Editing a minibinder against a Mammaliicoccus SH3 domain-containing protein

The target, an SH3 domain-containing protein from Mammaliicoccus (possibly just one domain of it): MWFIRPTFNNNSTSGWQQNQYGTWYKTESARFTSSTTIIKRYDGPFRSMPQAGSITSGQSVRYDEVCLQDGHVWIGYTDSKGKRTYIPIRTWNGVNPPNHGVGSLWGTIS

The starting design, a 79-residue minibinder: MSSKKKKYRFYVMRNADGNAYIIILEQNEDGSNRGYAYPIKSLSPEKIEEFLRLNAKYPEEYGLSPEELEALIREAKAQ

Structure prediction before any mutation:
């Protein structure tokens, strides 16, 4: 199971919570279909995490988590090996939610 | 003298499989931040000593707890 994610902020912000590592997160269940090749990461939404392969154009994943961290919006899901996997799907301007800015989506959400 | 004032925080994170990471949060003066995550198993002993020295010398900036420091040392020795 996942490690503990203590909440560090003073309350929810439009459904967002922040953990001790500075990651804003919330639950969201949807399907992402990539329009490009994106490197996936294990364990957390950081570009320095170990690579978990890639999602290529036209491939889809169902996710259950959205994160703001490391300059990006990430989706999170459990892969076929039972490992938490994160994919950056657009940029994030670093501003705390809910007034944060995001870039163009590198795919579609359905 | 010091024209760039970045704040850093170090954390030790463990995933469900027991793998350990050093998380570095870097906060710029404009409020933006970046996160870095380094698998402890991928760090050289020299790099680990560097993190330990920085934490000991600048505890207000790097801030590892004694428990996190012990975990880091234990993980480094298991490499």
């Amino acid at each position: 199971m996942w490690f503990i994610r203590p909440t560090f902020n003073n309350n929810s912000t439009s459904g967002w919570q922040q953990n001790q590592y500075g990651t804003w997160y919330k639950t969201e269940s949807a399907r992402f279909t990539s329009s490009t090749t994106i490197i996936k990461r294990y364990d957390g939404p950081f570009r320095s995490m170990p690579q978990a392969g890639s999602i290529t154009s036209g491939q889809s994943v169902r996710y259950d988590e959205v994160c703001l961290q490391d300059g990006h919006v990430w989706i999170g899901y459990t892969d076929s090996k039972g490992k938490r996997t994160y994919i950056p799907i657009r940029t994030w301007n670093g501003v705390n939610p809910p007034n944060h800015g995001v870039g163009s989506l590198w795919g579609t959400i359905s | 003298m010091s024209s760039k004032k970045k704040k850093y925080r170090f954390y030790v994170m463990r995933n469900a499989d027991g793998n350990a990471y050093i998380i570095i949060l870097e906060q710029n003066e404009d409020g933006s931040n970046r996160g870095y995550a380094y698998p402890i198993k991928s760090l050289s002993p020299e790099k680990i000593e560097e993190f330990l020295r920085l934490n000991a010398k600048y505890p207000e900036e790097y801030g590892l707890s004694p428990e996190e420091l012990e975990a880091l040392i234990r993980e480094a020795k298991a490499q």

The site lay mostly on target loops, which the binder met with three strands. Binder Tyr11, Met13, Ile23, Ala37 and Pro39 covered a largely nonpolar surface formed by target Phe3, Tyr21, Phe46, Met49 and Pro50. Nearby, binder Asn15 and Tyr21 hydrogen-bonded to target Asp43, and binder Asp17 formed a salt bridge with target Lys83.

All structures and binding effects here were computed rather than measured, and may be mistaken. Each step edited binder residues in the best design so far and was compared with that design.

Step 1 combined Ala16Phe, Gly35Ala, Tyr36Phe and Ala37Arg, and predicted affinity fell. Binder Ala16, in a loop, had rested against target Met1, while Ala37, on the third strand, had lain against target Phe46 and Met49. The variant could not be placed reliably on the target. Large side chains may have crowded these spots, but no single edit could be blamed, and the starting design stayed.

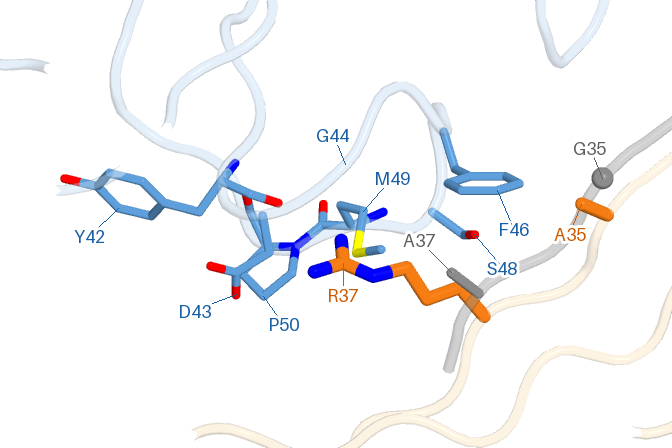
Ala37Arg and Gly35Ala are laid onto the earlier design's pose near target Phe46, Ser48 and Met49, with old side chains gray, new ones orange and target residues blue. These views use one predicted model apiece and draw its polar contacts as dashes; only those that persist from model to model count as bonds in the text.

Step 2, Asn15Gln with Ala16Val, was expected to reduce affinity. Binder Asn15, on the first strand, had hydrogen-bonded to target Asp43. Glutamine holds the same amide farther out, and valine adds a branch close to the backbone, so either could have upset the fit. No dependable model of the complex emerged to check this, and both edits were dropped.

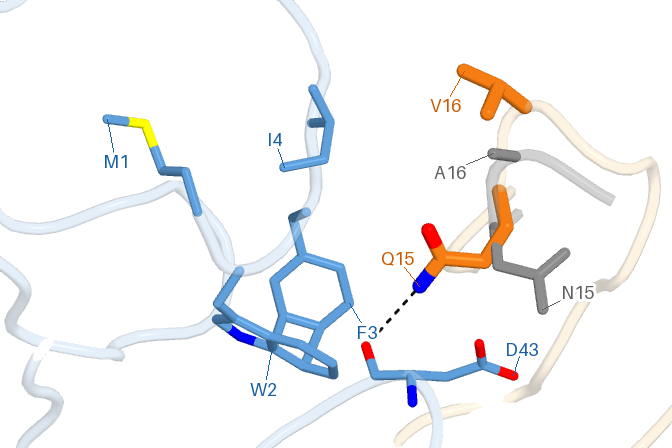
Asn15Gln and Ala16Val are shown with target Met1, Trp2, Phe3 and Asp43.

Step 3 brought Tyr11Ala, Arg14Glu, Ala16Ser and Tyr21Trp, and predicted affinity rose. Binder Ser16 hydrogen-bonded to target Asp43 and Lys83, which alanine's methyl group cannot do. On the second strand, Trp21 gave up the tyrosine's bond to target Asp43 and lay against target Met49 and Pro50. Ala11 still met target Tyr21, and position 14 had no lasting contact before or after.

The new polar bonds and the broader ring may have outweighed the losses, which included binder Asn15's bond to target Asp43 and Ala37's contact with target Met49. All four edits were carried forward, their separate effects unknown.

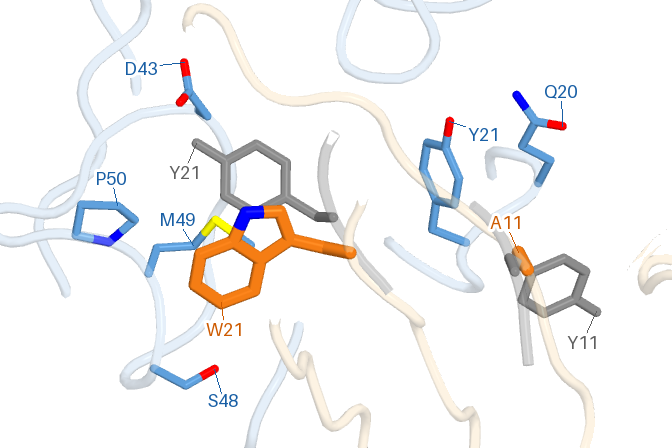
Tyr21Trp and Tyr11Ala appear with target Tyr21, Asp43, Met49 and Pro50.

With Glu14Gln and Ala37Glu in step 4, predicted affinity fell sharply. Binder Glu14 had no regular partner, whereas Ala37 had touched target Phe46 and bonded through its backbone to target Ser48. A charged group forced against that aromatic ring seemed the likelier cause, though the variant's placement was too uncertain to confirm it. Neither edit was kept.

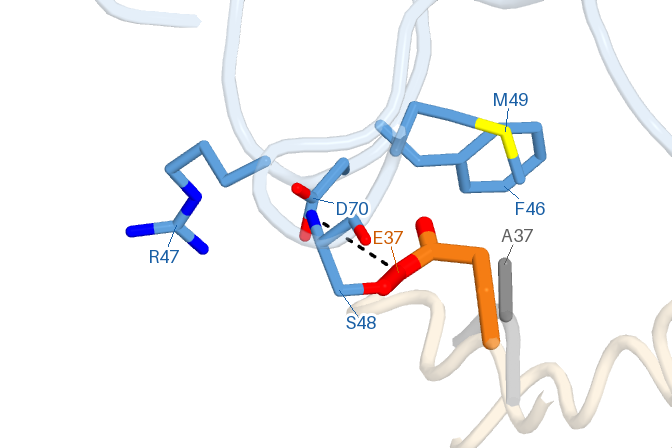
Ala37Glu is shown among target Phe46, Ser48, Met49 and Asp70.

Step 5 made the single edit Leu25Asn, which was predicted to boost binding. The leucine, on the binder's second strand, had only grazed target Gly22. Asparagine, similar in size but polar, hydrogen-bonded to the backbone of target Tyr21, suggesting that this spot rewarded a partner for exposed backbone more than a greasy side chain. Binder Arg34 also no longer sat close to the similarly charged target Arg47. Asn25 was adopted.

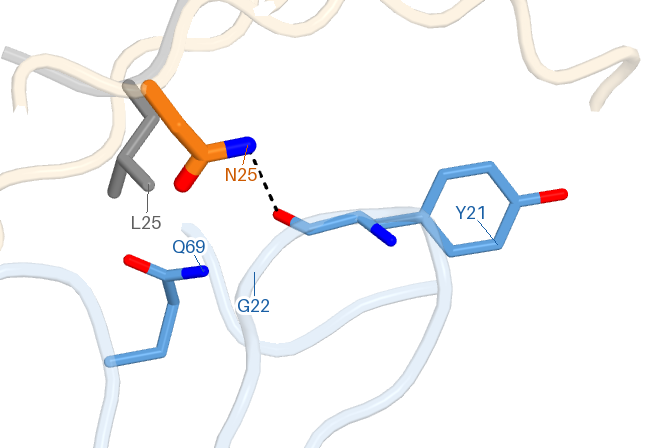
Leu25Asn appears beside target Tyr21, Gly22 and Gln69.

Step 6 paired Trp21Asn with Gly31His and was predicted to diminish binding. Binder Trp21 had spread across target Ser48, Met49 and Pro50, but asparagine reached only Met49. On the third strand, His31 lost the backbone hydrogen bond that glycine had made to target Asn96, and binder Asp17's salt bridge to target Lys83 also disappeared. Any of these losses could have mattered, and the pair was discarded.

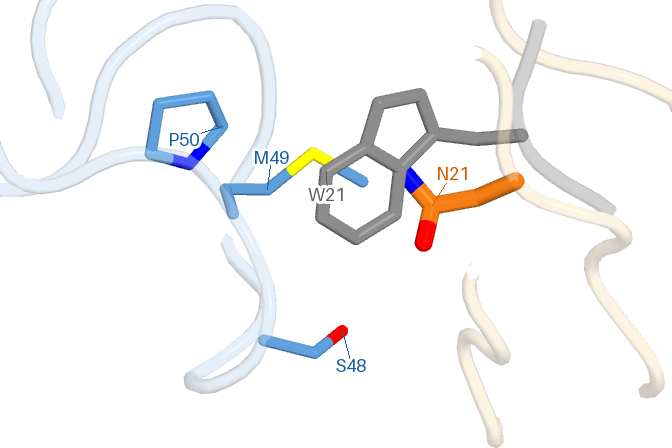
Trp21Asn is drawn with target Ser48, Met49 and Pro50.

In step 7, Met13Glu alone was expected to reduce affinity greatly. The methionine, on the binder's first strand, had nestled against target Tyr21 and Met49, and the variant had no reliable bound arrangement. Burying a carboxylate strips away its water, a cost these largely nonpolar neighbors probably could not repay. Met13 stayed.

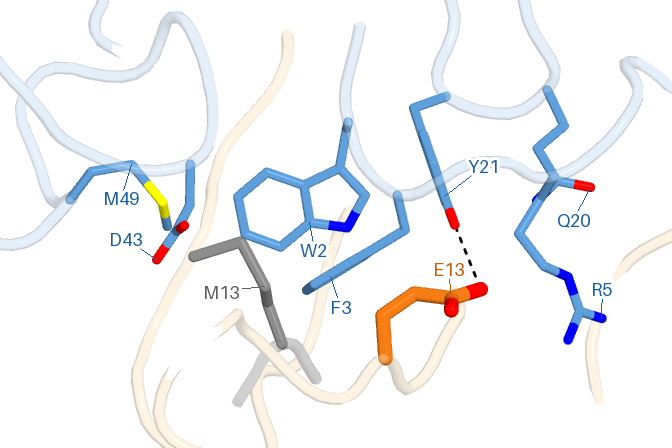
Met13Glu is shown with target Phe3, Tyr21, Asp43 and Met49.

Step 8, Arg34Lys, left predicted affinity about the same. The arginine, on the binder's third strand, had just brushed target Gln69, and lysine found no lasting partner. The swap preserved the charge and apparently had little contact to lose. It was not taken up.

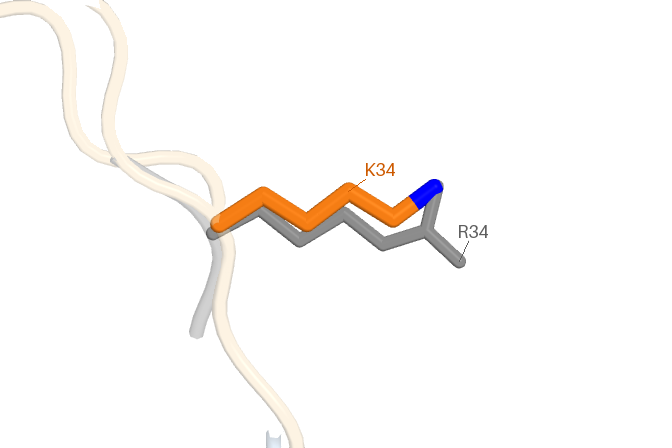
Arg34Lys is shown with no target residue close enough to draw.

After Ser16Tyr and Asn25Leu in step 9, predicted affinity fell steeply. The edits removed the side chains that had bonded to target Asp43 and Lys83 and to the backbone of target Tyr21, and the complex could no longer be modelled with confidence. Leu25 reversed an earlier gain, while tyrosine probably held its hydroxyl too far out to stand in for serine. Both were rejected.

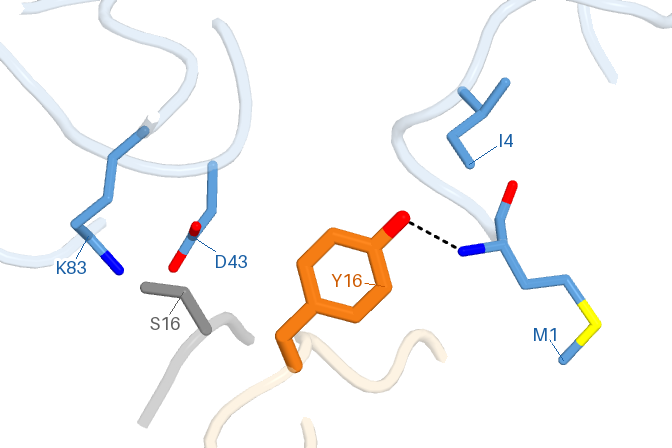
Ser16Tyr appears with target Met1, Ile4, Asp43 and Lys83.

Step 10 introduced Ser32Thr and Glu60Ser, which together were expected to enhance affinity greatly. On the binder's third strand, Ser32 had skimmed target Gly94, Val95 and Asn96, whereas threonine, with its extra methyl group, settled against Gly94. Loop position 60 had no persistent contact in either form.

Elsewhere, binder Met1 came to rest on target Val95 and binder Arg9 bonded to the backbone of target Asn19 and Gln20, although binder Gly35 lost its backbone bond to target Gln69. Threonine suits strands and may have helped seat the binder, but its effect was not separated from that of Ser60. Both were carried forward.

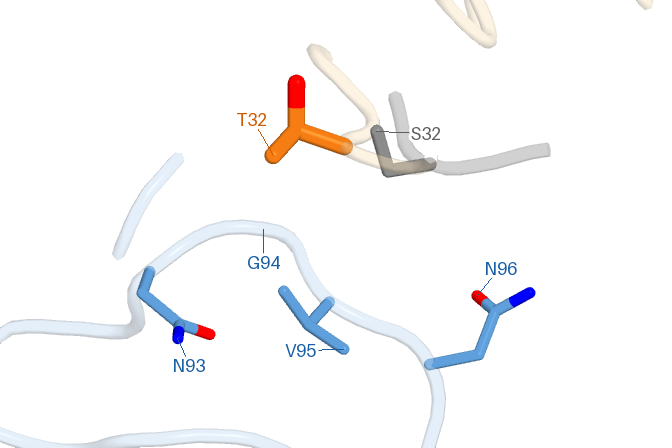
Ser32Thr is drawn beside target Asn93, Gly94, Val95 and Asn96.

Step 11 combined Arg9Met, Asn15Thr, Ala37Phe and Glu68Leu, and predicted affinity fell a long way. On the binder's first strand, Met9 and Thr15 still touched the target but lacked the hydrogen bonds of Arg9 and Asn15. Leu68, on the second helix, lost a salt bridge to target Arg5, while Phe37 lay across target Phe46, Ser48 and Met49. The binder shifted, and its Met1, Asp17 and Asn25 also lost interactions. Added nonpolar contact seemed a poor substitute for matched polar pairs, and the set was dropped.

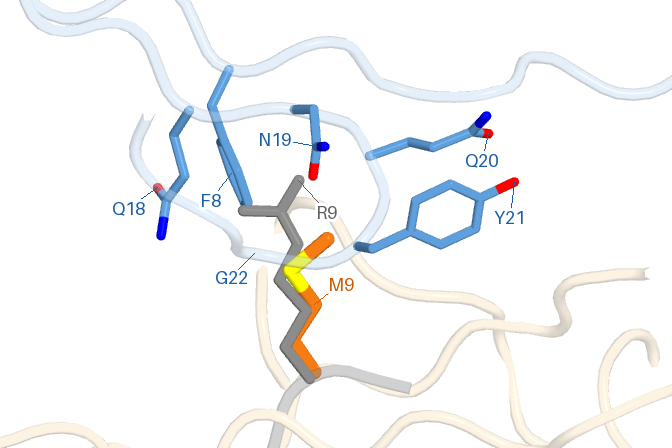
Arg9Met is shown with target Phe8, Asn19, Gln20 and Gly22.

Glu14Leu and Tyr62Met, in step 12, made little difference to predicted binding. Binder Glu14 by then rested against target Trp2, a contact that leucine lost. In a binder loop, Met62 met target Asn9 where tyrosine had met target Phe8. Neither original contact appeared essential, and the best design so far was unchanged.

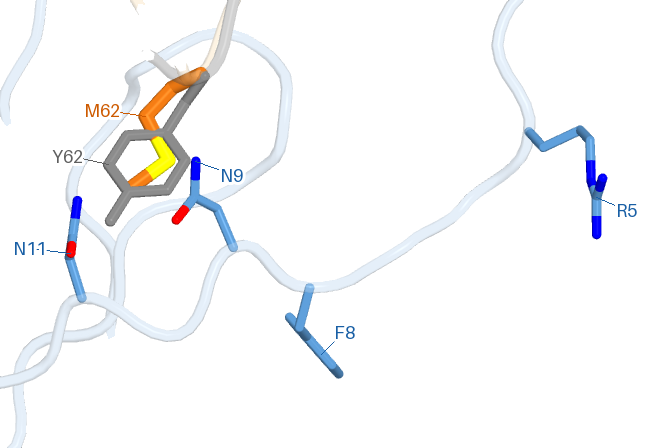
Tyr62Met appears near target Arg5, Phe8, Asn9 and Asn11.

Step 13 made Ser32's replacement a tyrosine (Thr32Tyr) along with Tyr36Phe, Ala37Asp and Glu68Asp, and was predicted to diminish binding severely. Tyr32 only skirted the target loop around Gly94, Phe36 lost a faint contact with target Phe46, and the shorter Asp68 no longer paired with target Arg5. Asp37 hydrogen-bonded to target Ser48 but sat near the negative charge of target Asp70. Repulsion and lost contacts, including those of binder Met1, Asp17 and Asn25, plausibly added up. None of the edits was kept.

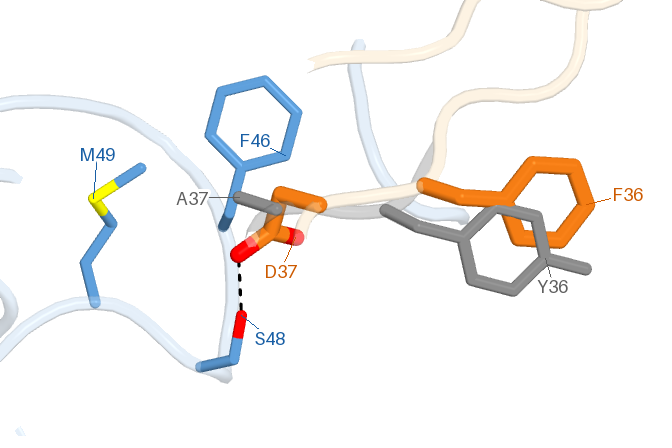
Ala37Asp and Tyr36Phe are drawn with target Phe46, Ser48 and Met49.

With Arg9Asn, Glu14Leu, Ile23Met and Tyr62Phe in step 14, predicted affinity fell. Asn9 did not reproduce arginine's bonds to the target backbone, perhaps for lack of reach, and Leu14 left target Trp2. Met23, on the second strand, kept target Tyr21 and Phe46 and added Met49, while Phe62 stayed on target Phe8. Binder Asn25 lost its hydrogen bonds and binder Met1 left target Val95. The missing polar bonds offered a likely explanation, and the variant was set aside.

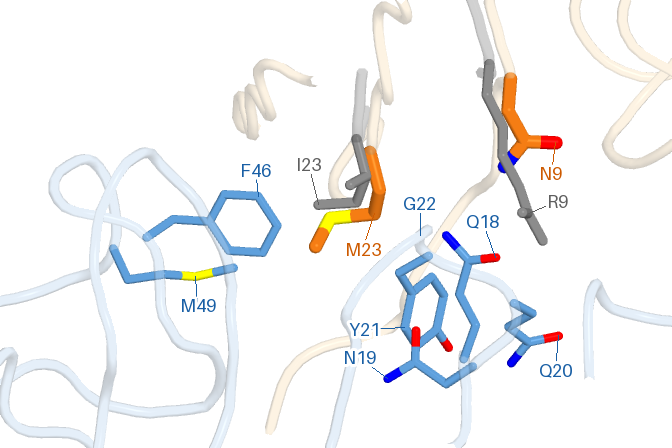
Arg9Asn and Ile23Met are shown with target Asn19, Gln20, Tyr21, Phe46 and Met49.

Step 15 tried Glu14Met and Tyr62Arg, and predicted affinity held roughly level. Met14 lost the contact with target Trp2, and Arg62 lay against target Asn11 instead of Phe8. Both binder positions again seemed tolerant of quite different chemistry. The edits were not retained.

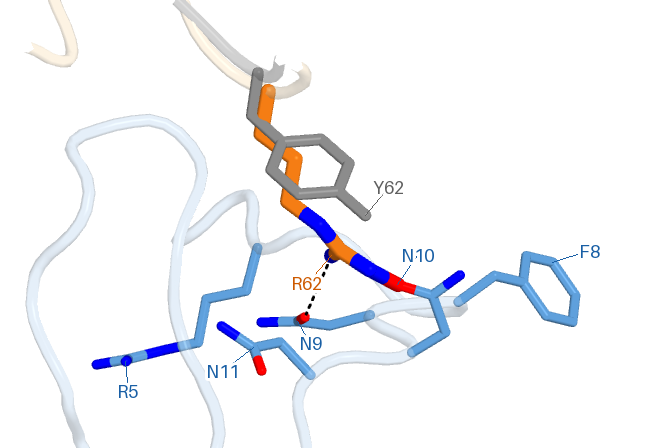
Tyr62Arg appears with target Arg5, Phe8, Asn9 and Asn11.

Ala20Gly, in step 16, was expected to leave affinity essentially unchanged. The alanine, on the binder's second strand, had no regular target partner, and glycine came only marginally into contact with target Trp2 and Phe3. Binder Tyr62 gained contact with target Asn9 as binder Met1 lost target Val95, changes that may have been minor or offsetting. Ala20 remained.

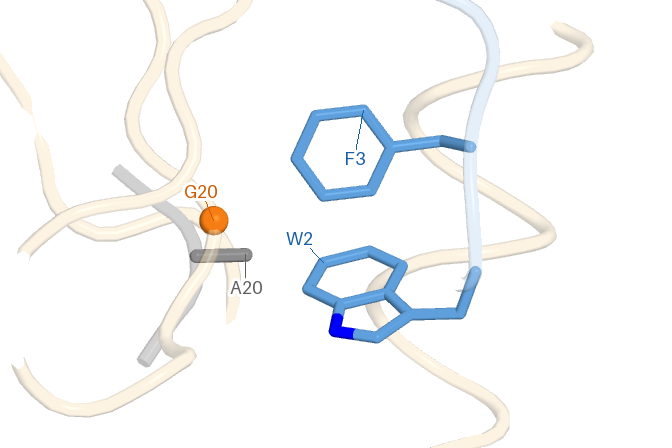
Ala20Gly is drawn near target Trp2 and Phe3.

Step 17, Tyr36Trp, had no clear effect on predicted binding. Either ring, on the binder's third strand, made only glancing contact with target Phe46, so the extra bulk apparently went unused. Binder Met1 again parted from target Val95, suggesting that this contact mattered little. Tyr36 stayed.

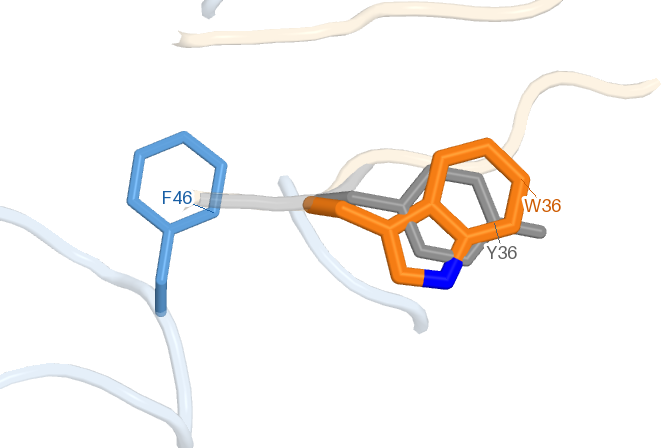
Tyr36Trp is shown beside target Phe46.

Step 18 paired Asn25Glu with Leu64Gln, and predicted affinity fell heavily. Glu25 still touched target Gly22 and bonded to target Gln69, but lost the bond to the backbone of target Tyr21, possibly because a carboxylate cannot donate a hydrogen bond as an amide can. In a binder loop, Gln64 lost leucine's slight contact with target Arg5. Binder Arg9's bond to target Gln20 and Ser16's backbone bond to target Asp43 also went, although binder Met13 gained contact with target Trp2. Both edits were discarded.

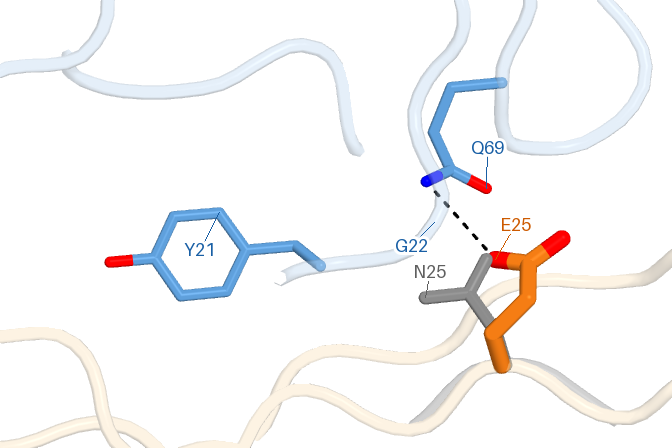
Asn25Glu appears with target Tyr21, Gly22 and Gln69.

The best design overall came from step 10 and carried Tyr11Ala, Arg14Glu, Ala16Ser, Tyr21Trp, Leu25Asn, Ser32Thr and Glu60Ser. Its interface was modelled with confidence, and its predicted binding was far better than that of the start.

Its sequence: MSSKKKKYRFAVMENSDGNAWIIINEQNEDGTNRGYAYPIKSLSPEKIEEFLRLNAKYPSEYGLSPEELEALIREAKAQ

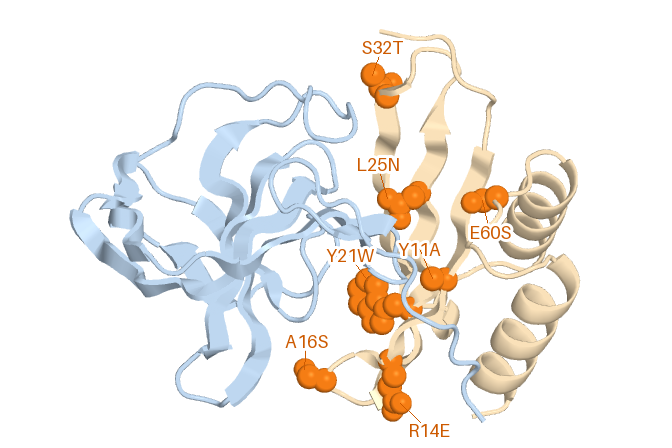
The whole final complex is shown with the target pale blue, the binder pale orange and the side chains that differ from the start as orange spheres.

Against this target, the predictions favored a nonpolar center, with binder Met13 and Ile23 covering target Tyr21, Phe46 and Met49, and a broad ring at binder position 21 over target Met49 and Pro50. Glutamate at position 13 was very costly by itself. Alanine was favored at position 37: every variant with a larger or charged residue there fared worse, though each also carried other edits.

Around that center, the predictions favored polar side chains of suitable length. The clearest case was the neutral amide of binder Asn25 against the target backbone. Combined edits also supported a long hydrogen-bond donor at binder position 9, compact Asn15 and Ser16 facing target Asp43, and threonine at position 32 against target Gly94, with the acids Asp17 and Glu68 paired to target Lys83 and Arg5. Binder positions 14, 20, 34, 36 and 62 accepted some substitutions without gain. The changes to avoid, by these predictions, were charge in the nonpolar center, bulk at positions 16 and 37, and trading well-placed hydrogen bonds for extra nonpolar contact.